Side-chain swaps in a minibinder against N5-carboxyaminoimidazole ribonucleotide mutase

A tyrosine, with its broad ring and polar tip, stands on a helix at the binding site of our target, N5-carboxyaminoimidazole ribonucleotide mutase, an enzyme of purine biosynthesis. Helices and loops around it present a mixture of nonpolar and charged side chains.

The target sequence is: MKCRGRVAIVIGSRSDLEYAERAEKVLREAGVETEVRVLSAHRDPEALDQYIEENDGEIDVYVAMAGLSAALPGYIASRTDKPVIGVPIPAGPLRGVDALLSIVQMPRGIPVAGVGIGAAENAALLALRILRVAGKCNG

The starting design, a 70-residue minibinder, is: SEAERKARIKWLTETIPEVEKILANIDAIIKRLEKYGGGAGQKIFLKHQYKEYAFYVAFKKYLEEELALL

This is the structural model for those sequences.
């Protein structure tokens, strides 16, 4: 299956780059324009806000990856109407359960779609399904 | 057993500082949203962050009370 469109992969820490690269590979193999950015909701909120403001019109789907109390997916979802897929990263002594709960328990009005802990490829595959429903894929 | 007790103390001693980091991160997000978060989604997320903060305060207290009993 080949698709067109643009997906932003946003990670909260360079330590999550391996997960981002796994998702990026799936998307690029399908032909999707993909960017990986390291932007933290708590350390880099100005840069994150600016990134969203400048690029949101061109981005079709956000894939956001974070560990601990993973606020990044919800933070992005609070600023965009575009789909946001959250990948809980297994970090720290809670092994990603904290991140998973932070992603899947968003209040009404700021939805985030979550995948399993560390399931970077499934986030990319879900993004491709979204693009397909939007008429951006062959097959 | 004494091995199980030592492992639990180690886990609690390592986990409490991580919960403190979580609280600091949530506090930073709250402060950002209070100053710059005027949109409807941002207001919803802010209310959610207050609830998350309260949860982790209680969780930290629970962990500290368990550590004190060991």
């Amino acid at each position: 299956m080949k698709c067109r469109g643009r997906v932003a992969i946003v990670i909260g820490s360079r330590s999550d780059l391996e997960y981002a690269e796994r998702a990026e590979k799936v998307l690029r193999e399908a032909g999707v324009e993909t960017e990986v950015r390291v932007l933290s909701a708590h350390r880099d909120p100005e840069a994150l806000d600016q990134y969203i403001e400048e690029n949101d019109g061109e981005i079709d789907v956000y894939v956001a990856m974070a560990g601990l109390s993973a606020a990044l997916p919800g933070y992005i979802a609070s600023r965009t109407d575009k789909p946001v897929i959250g990948v809980p990263i297994p970090a720290g002594p809670l092994r990603g359960v904290d991140a998973l709960l932070s992603i899947v328990q968003m209040p009404r009005g700021i939805p985030v779609a979550g995948v399993g802990i560390g399931a970077a490829e499934n986030a990319a595959l879900l993004a491709l399904r979204i693009l397909r429903v939007a008429g951006k894929c062959n097959g | 057993s004494e091995a199980e007790r030592k492992a639990r103390i180690k886990w609690l001693t390592e986990t409490i500082p991580e919960v403190e980091k979580i609280l600091a991160n949530i506090d930073a997000i709250i402060k950002r949203l209070e100053k710059y978060g005027g949109g409807a989604g941002q207001k919803i997320f802010l209310k959610h962050q207050y609830k998350e903060y309260a949860f982790y305060v209680a969780f930290k207290k629970y962990l500290e009370e368990e550590l004190a009993l060991l």

All the structures and outcomes that follow come from computation, and none has been measured. The binder meets the target with two helices. Each step makes one swap in the parent sequence, meaning the best design so far, and only a swap that ranks better is carried forward.

Step 1, p.Gly41Lys, ranks about the same as the parent sequence. In the binder's second helix, glycine only grazes target Ser78 and Ile110. Lysine rests against both, hydrogen-bonds to the backbone of target Thr80 and forms a salt bridge with Asp81. The cost of restraining and desolvating a flexible, charged chain may cancel these gains.

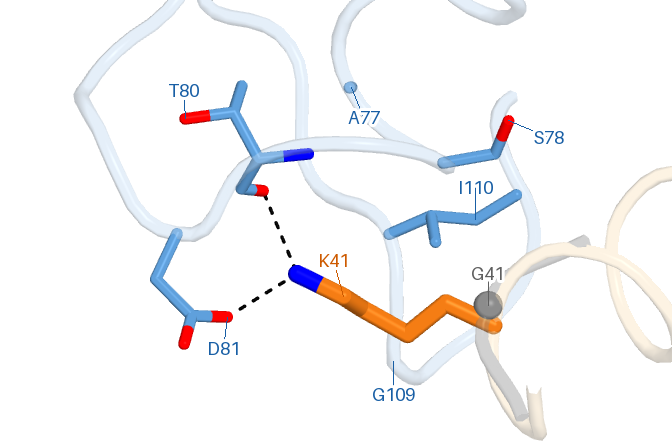
The p.Gly41Lys swap, with the old residue in gray, the new one in orange, and target residues including Ser78, Thr80, Asp81 and Ile110 in blue. In every panel, a dashed line is a polar contact in that particular model; the discussion ignores those that don't recur across predictions.

Step 2, p.Ile26Val, leaves the ranking essentially unchanged. Either side chain, in the first helix, just brushes target Ser69, so isoleucine's extra carbon seems to contribute little.

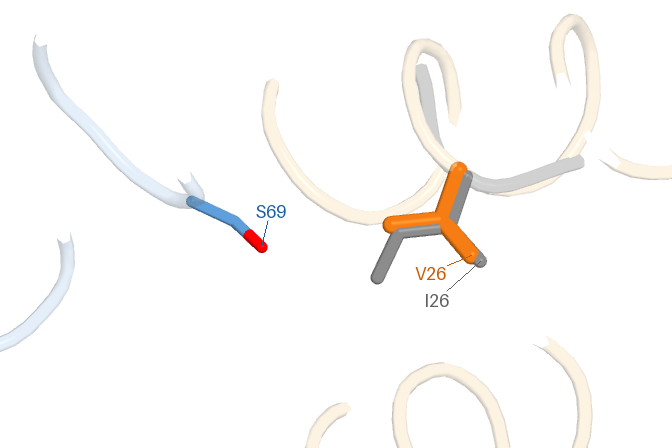
The p.Ile26Val swap beside target Ser69.

Step 3, p.Glu18His, is predicted to boost binding greatly. Glutamate in the first helix lies against target Pro93. Histidine keeps that contact, adds the target's loop residues Leu68 and Leu94, and hydrogen-bonds to Asp98. Elsewhere, binder Ala28 meets target His42. A ring that can donate a hydrogen bond probably suits this nonpolar patch and its aspartate, which would tend to repel glutamate. His18 joins the parent sequence.

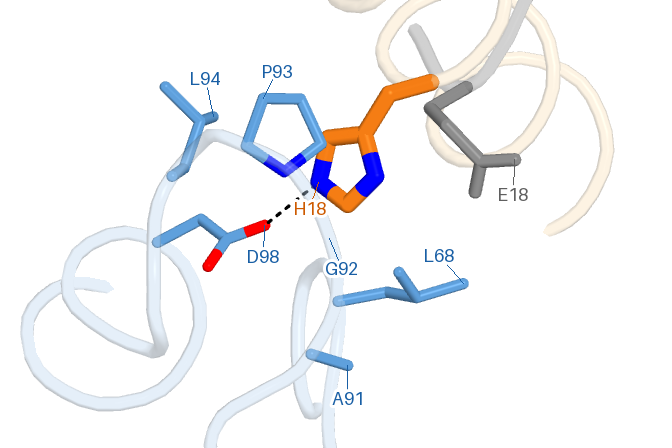
The p.Glu18His swap with target Leu68, Pro93, Leu94 and Asp98.

Step 4, p.Leu33Glu, ranks worse. Leucine in the first helix skims target Tyr75, whereas glutamate forms a salt bridge with target Arg79. Binder Glu52 gains a hydrogen bond to target Ser102, but binder Ala28 and Phe45 lose target His42 and Met106, respectively. The new polar contacts may not repay the lost packing.

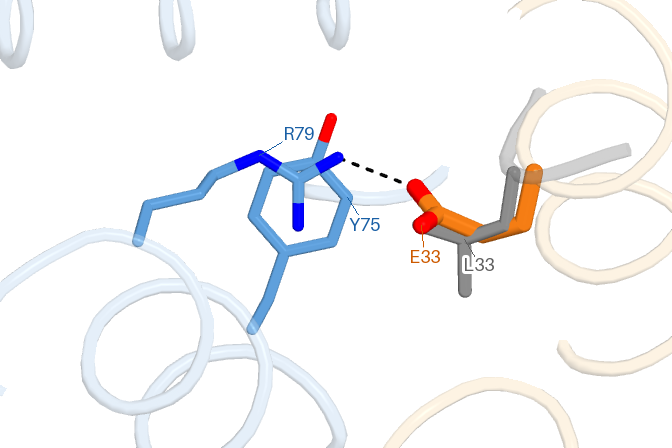
The p.Leu33Glu swap near target Tyr75 and Arg79.

Step 5, p.His18Tyr, makes no clear difference to predicted binding. Tyrosine preserves histidine's contacts, including the hydrogen bond to target Asp98, and reaches target Ala91 and Gly92, bonding to the Ala91 backbone. Meanwhile, binder Ile22 loses contact with Asp98. Either polar ring appears to serve, and His18 stays.

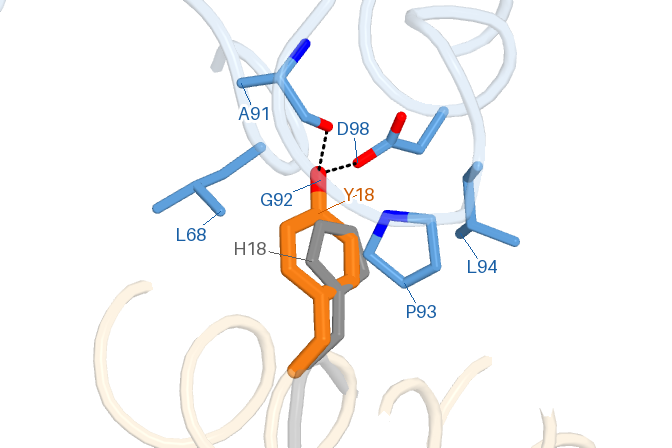
The p.His18Tyr swap among target Leu68, Ala91, Gly92, Pro93, Leu94 and Asp98.

Step 6, p.Glu14Leu, ranks level with the parent sequence. Both residues make only glancing contact from the first helix with target Pro93, so a nonpolar side chain here probably finds little surface to bury.

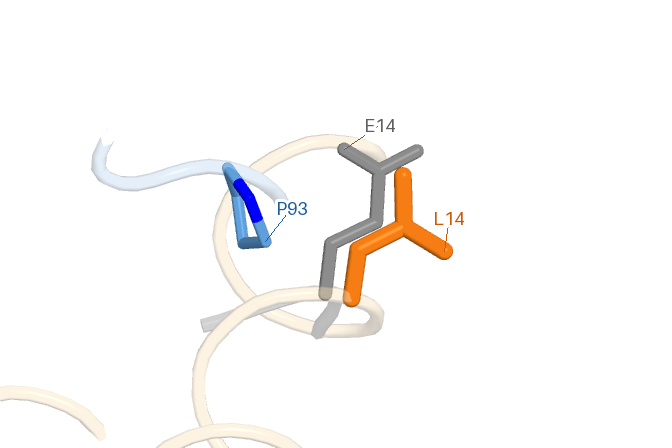
The p.Glu14Leu swap beside target Pro93.

In step 7, the p.Leu33Met design is predicted to bind more weakly. Methionine settles against target Tyr75, which leucine hardly reaches, so the contacts do not explain the result. Since glutamate also falls short here, the position may prefer leucine's branched, less flexible shape.

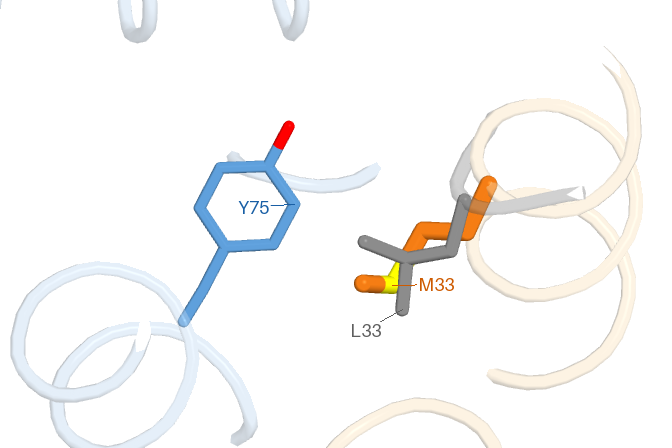
The p.Leu33Met swap beside target Tyr75.

Step 8, p.Ile29Gln, ranks far worse. Isoleucine in the first helix fits against target Ala41, His42 and Tyr75, and glutamine retains only Tyr75. Along the same helix, binder Ile22 loses target Leu68, binder Ile26 loses target Ser69, and binder Asn25 loses its hydrogen bond to His42. A new hydrogen bond from binder Gln42 to target Arg79 does not compensate. The branched hydrophobic side chain seems to seat this whole stretch of helix.

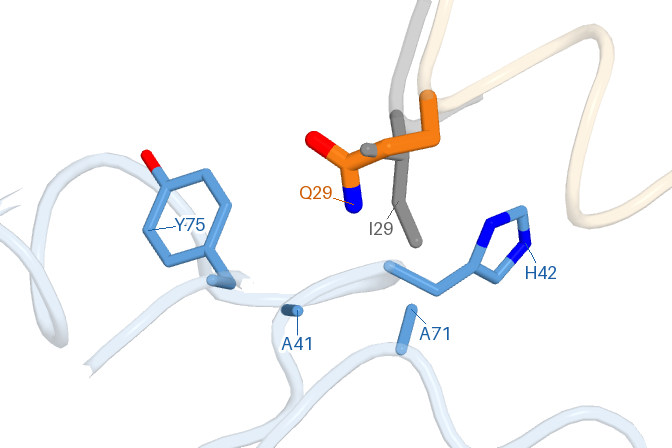
The p.Ile29Gln swap with target Ala41, His42, Ala71 and Tyr75.

Step 9, p.Gln42Leu, is predicted to diminish binding. Glutamine in the second helix leans on target Arg79, and leucine adds Tyr75 to that contact. However, binder Arg32 loses target Glu46 and its salt bridge with Asp49, while binder Ala28 parts from target His42. The local gain may come at the price of unsettling the first helix.

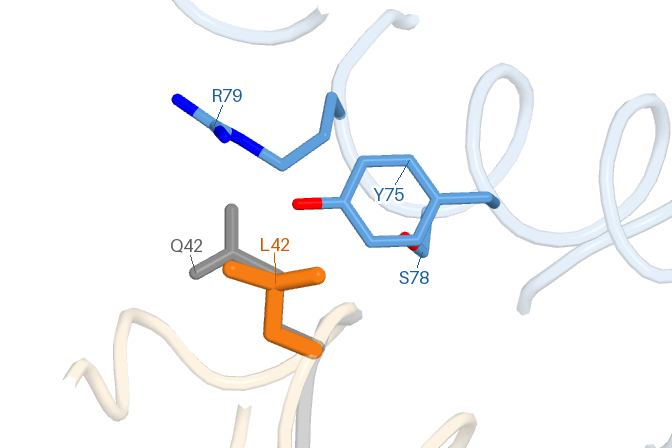
The p.Gln42Leu swap near target Tyr75, Ser78 and Arg79.

Step 10, p.Asn25Glu, ranks about the same. Asparagine in the first helix touches target His42 and hydrogen-bonds to it. Glutamate still touches His42 and reaches target Leu68, but bonds instead to the backbone and side chain of Ser69. This looks like an even trade of polar partners.

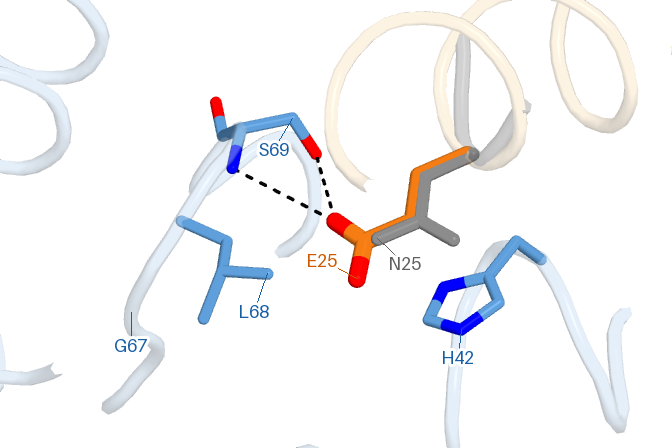
The p.Asn25Glu swap with target His42, Gly67, Leu68 and Ser69.

In step 11, p.Tyr56Arg gives a design predicted to bind more weakly. Tyrosine in the second helix scarcely contacts target Asp98, while arginine hydrogen-bonds to target Ser102. Binder His18, Ile22 and Ile26 lose their respective contacts with target Leu94, Asp98 and Ser69, suggesting that the tyrosine helps position the neighboring helix.

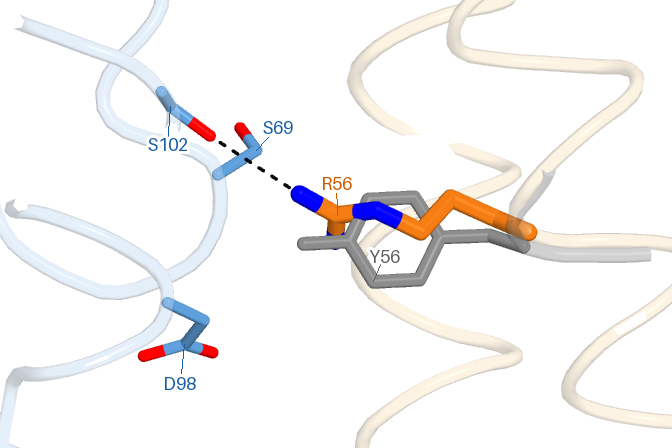
The p.Tyr56Arg swap near target Ser69, Asp98 and Ser102.

Step 12, p.Arg32Tyr, ranks better. Arginine in the first helix lies against Pro45 and Glu46 on a target helix and forms a salt bridge with Asp49. Tyrosine covers all of these and hydrogen-bonds to Asp49, while binder His48 gains target Met106. A rigid ring may fit this surface better than a flexible chain, with its hydroxyl still offering the aspartate a partner. Tyr32 joins His18 in the parent sequence.

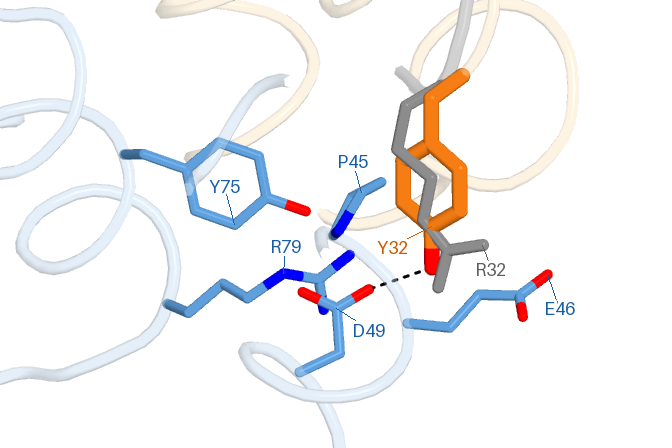
The p.Arg32Tyr swap with target Pro45, Glu46, Asp49, Tyr75 and Arg79.

Step 13 applies p.Gly41Lys to the new parent sequence, and the ranking holds steady. Lysine again turns glycine's faint contacts with target Ser78 and Ile110 into packing, bonds to the Thr80 backbone and pairs with Asp81. More contacts need not mean tighter predicted binding.

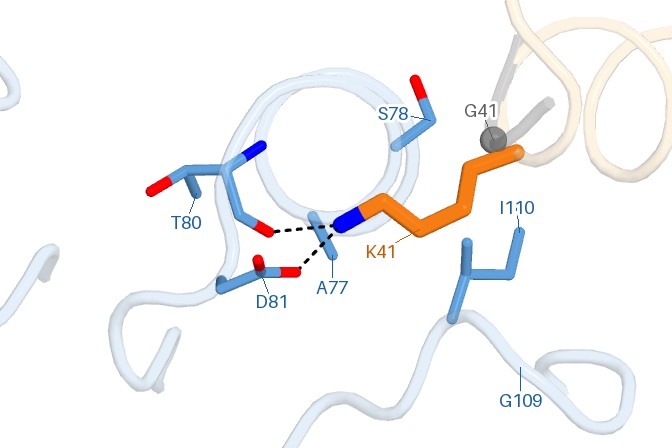
The p.Gly41Lys swap near target Ser78, Thr80, Asp81 and Ile110.

Step 14, p.Gln42Asn, is predicted to diminish binding. In this parent sequence, glutamine hydrogen-bonds to the backbone of target Ser78 and rests on Arg79. The shorter asparagine has only a hydrogen bond to Arg79, and binder Phe45 loses target Met106. Taken with the leucine result, this suggests that the position needs both glutamine's reach and its amide.

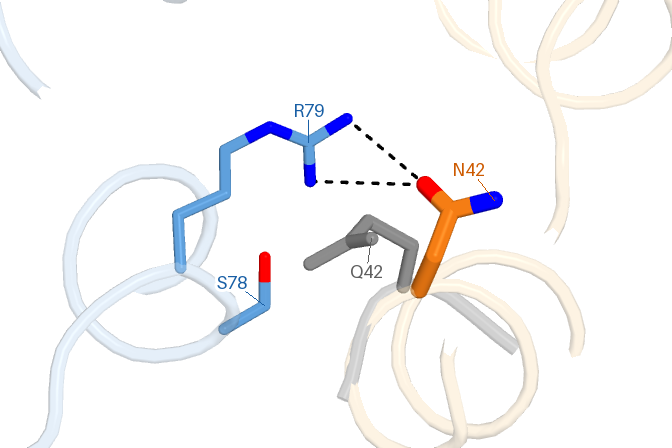
The p.Gln42Asn swap beside target Ser78 and Arg79.

Step 15 repeats p.Asn25Glu, with predicted binding about unchanged. Glutamate lies against target His42, Leu68 and Ser69, once more exchanging asparagine's hydrogen bond to His42 for bonds to Ser69. Stripping water from the carboxylate may offset the wider contact.

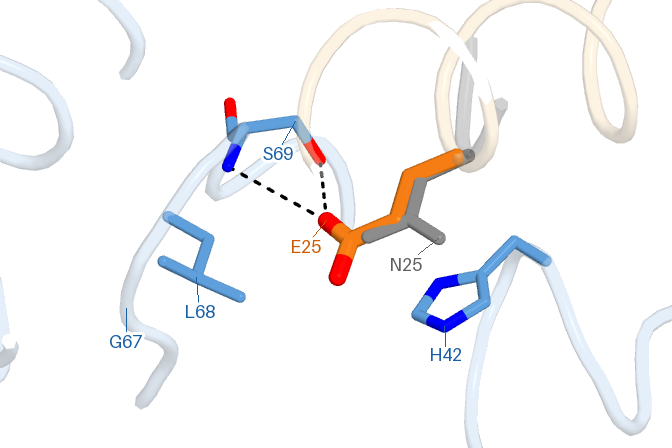
The p.Asn25Glu swap among target His42, Gly67, Leu68 and Ser69.

Step 16, p.Lys51Ser, ranks alongside the parent sequence. Neither residue makes a lasting contact with the target from this second-helix position, which probably explains the indifference.

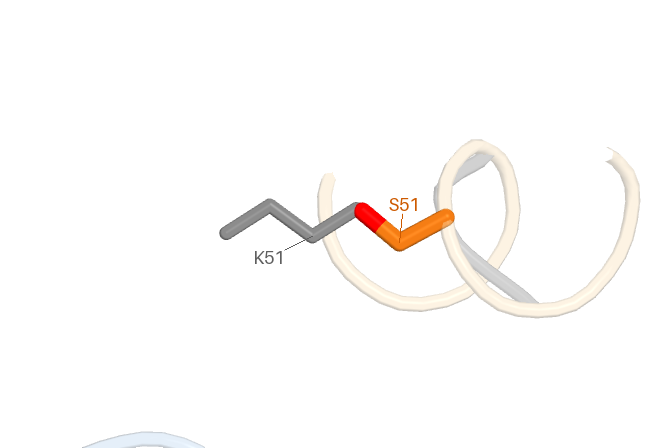
The p.Lys51Ser swap, with no target residue near enough to draw.

In step 17, the p.Ile44Tyr design ranks worse. Isoleucine in the second helix spans Pro107 and Ile110 in a target loop, but tyrosine keeps only Ile110. The long, flat ring seems a poorer match for this patch than a compact aliphatic group.

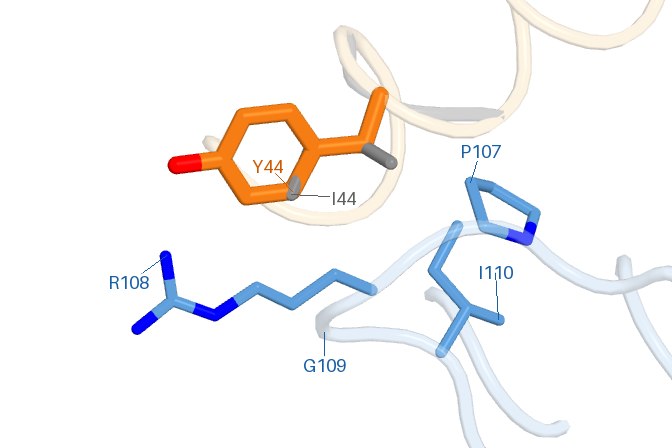
The p.Ile44Tyr swap with target Pro107, Arg108, Gly109 and Ile110.

Step 18, p.Phe45Arg, is predicted to diminish binding sharply. From the second helix, phenylalanine nestles among target Ala71, Gly74, Tyr75, Ser78, Met106 and Ile110. Arginine hydrogen-bonds to the Ala71 backbone but packs against only Gly74 and Ile110. Binder His48 also trades target Met106 for a bond to the backbone of target Gln105. The likely cost is lost ring packing, together with a charge placed in a largely nonpolar pocket.

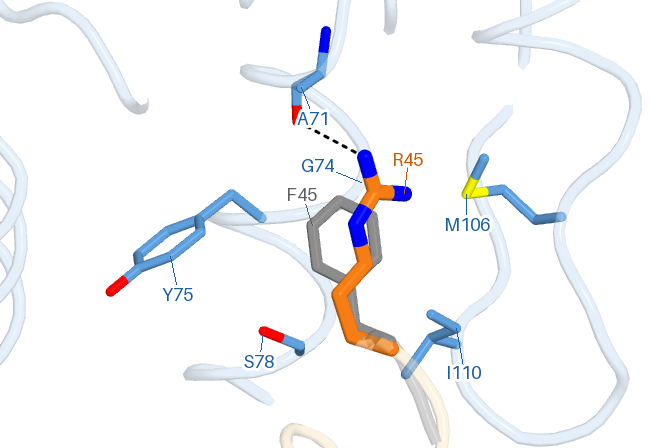
The p.Phe45Arg swap among target Ala71, Gly74, Tyr75, Ser78, Met106 and Ile110.

Step 19, p.His18Leu, ranks worse. Leucine keeps target Pro93 but gives up Leu68, Leu94 and the hydrogen bond to Asp98. With histidine and tyrosine level, and glutamate and leucine behind, the position appears to favor a ring bearing a hydrogen-bond donor.

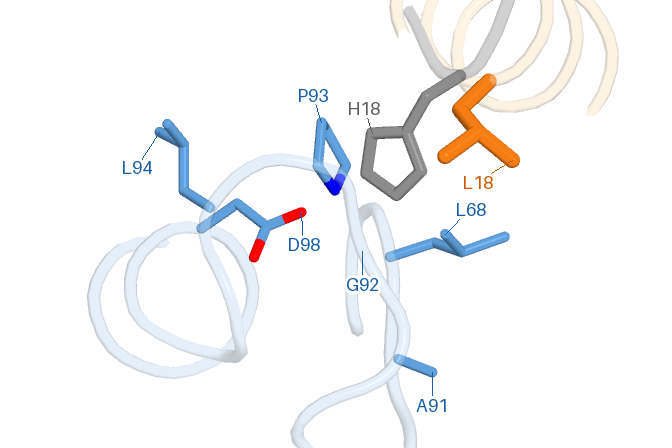
The p.His18Leu swap with target Leu68, Pro93, Leu94 and Asp98.

The best design overall carries p.Glu18His and p.Arg32Tyr. It is predicted to bind far more tightly than the starting design, and its interface is modelled with confidence.

Its sequence is: SEAERKARIKWLTETIPHVEKILANIDAIIKYLEKYGGGAGQKIFLKHQYKEYAFYVAFKKYLEEELALL

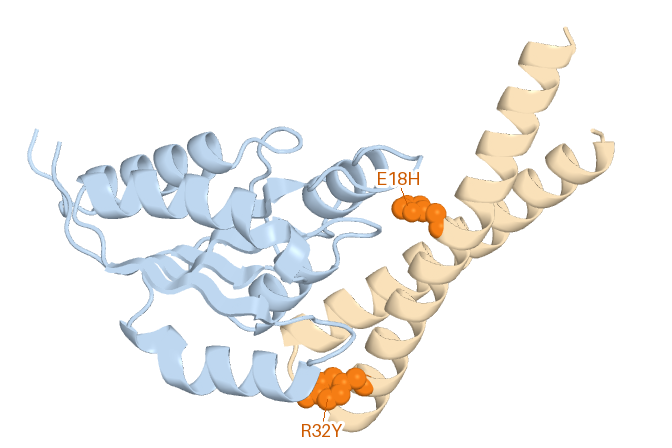
The whole final complex, with the target in pale blue, the binder in pale orange, and the changed side chains, His18 and Tyr32, as orange spheres.

Against this target, the predictions favor a hydrophobic center flanked by polar rings. At the center, binder Phe45 supplies an aromatic ring for the pocket beside target Tyr75, and binder Ile29 supplies a branched nonpolar group for target Ala41 and His42. On the flanks, they favor histidine or tyrosine at binder position 18, facing target Asp98, and tyrosine at 32, facing target Asp49. Each of these rings combines packing with a hydrogen bond to an aspartate. In supporting roles, binder Leu33, Gln42, Ile44 and Tyr56 outrank the replacements tried, while positions 14, 25, 26, 41 and 51 tolerate their swaps without benefit.

The predictions argue most strongly against arginine at 45, glutamine at 29 and glutamate at 18. They also caution against gaining an isolated salt bridge or hydrogen bond at the expense of packing elsewhere along the helices.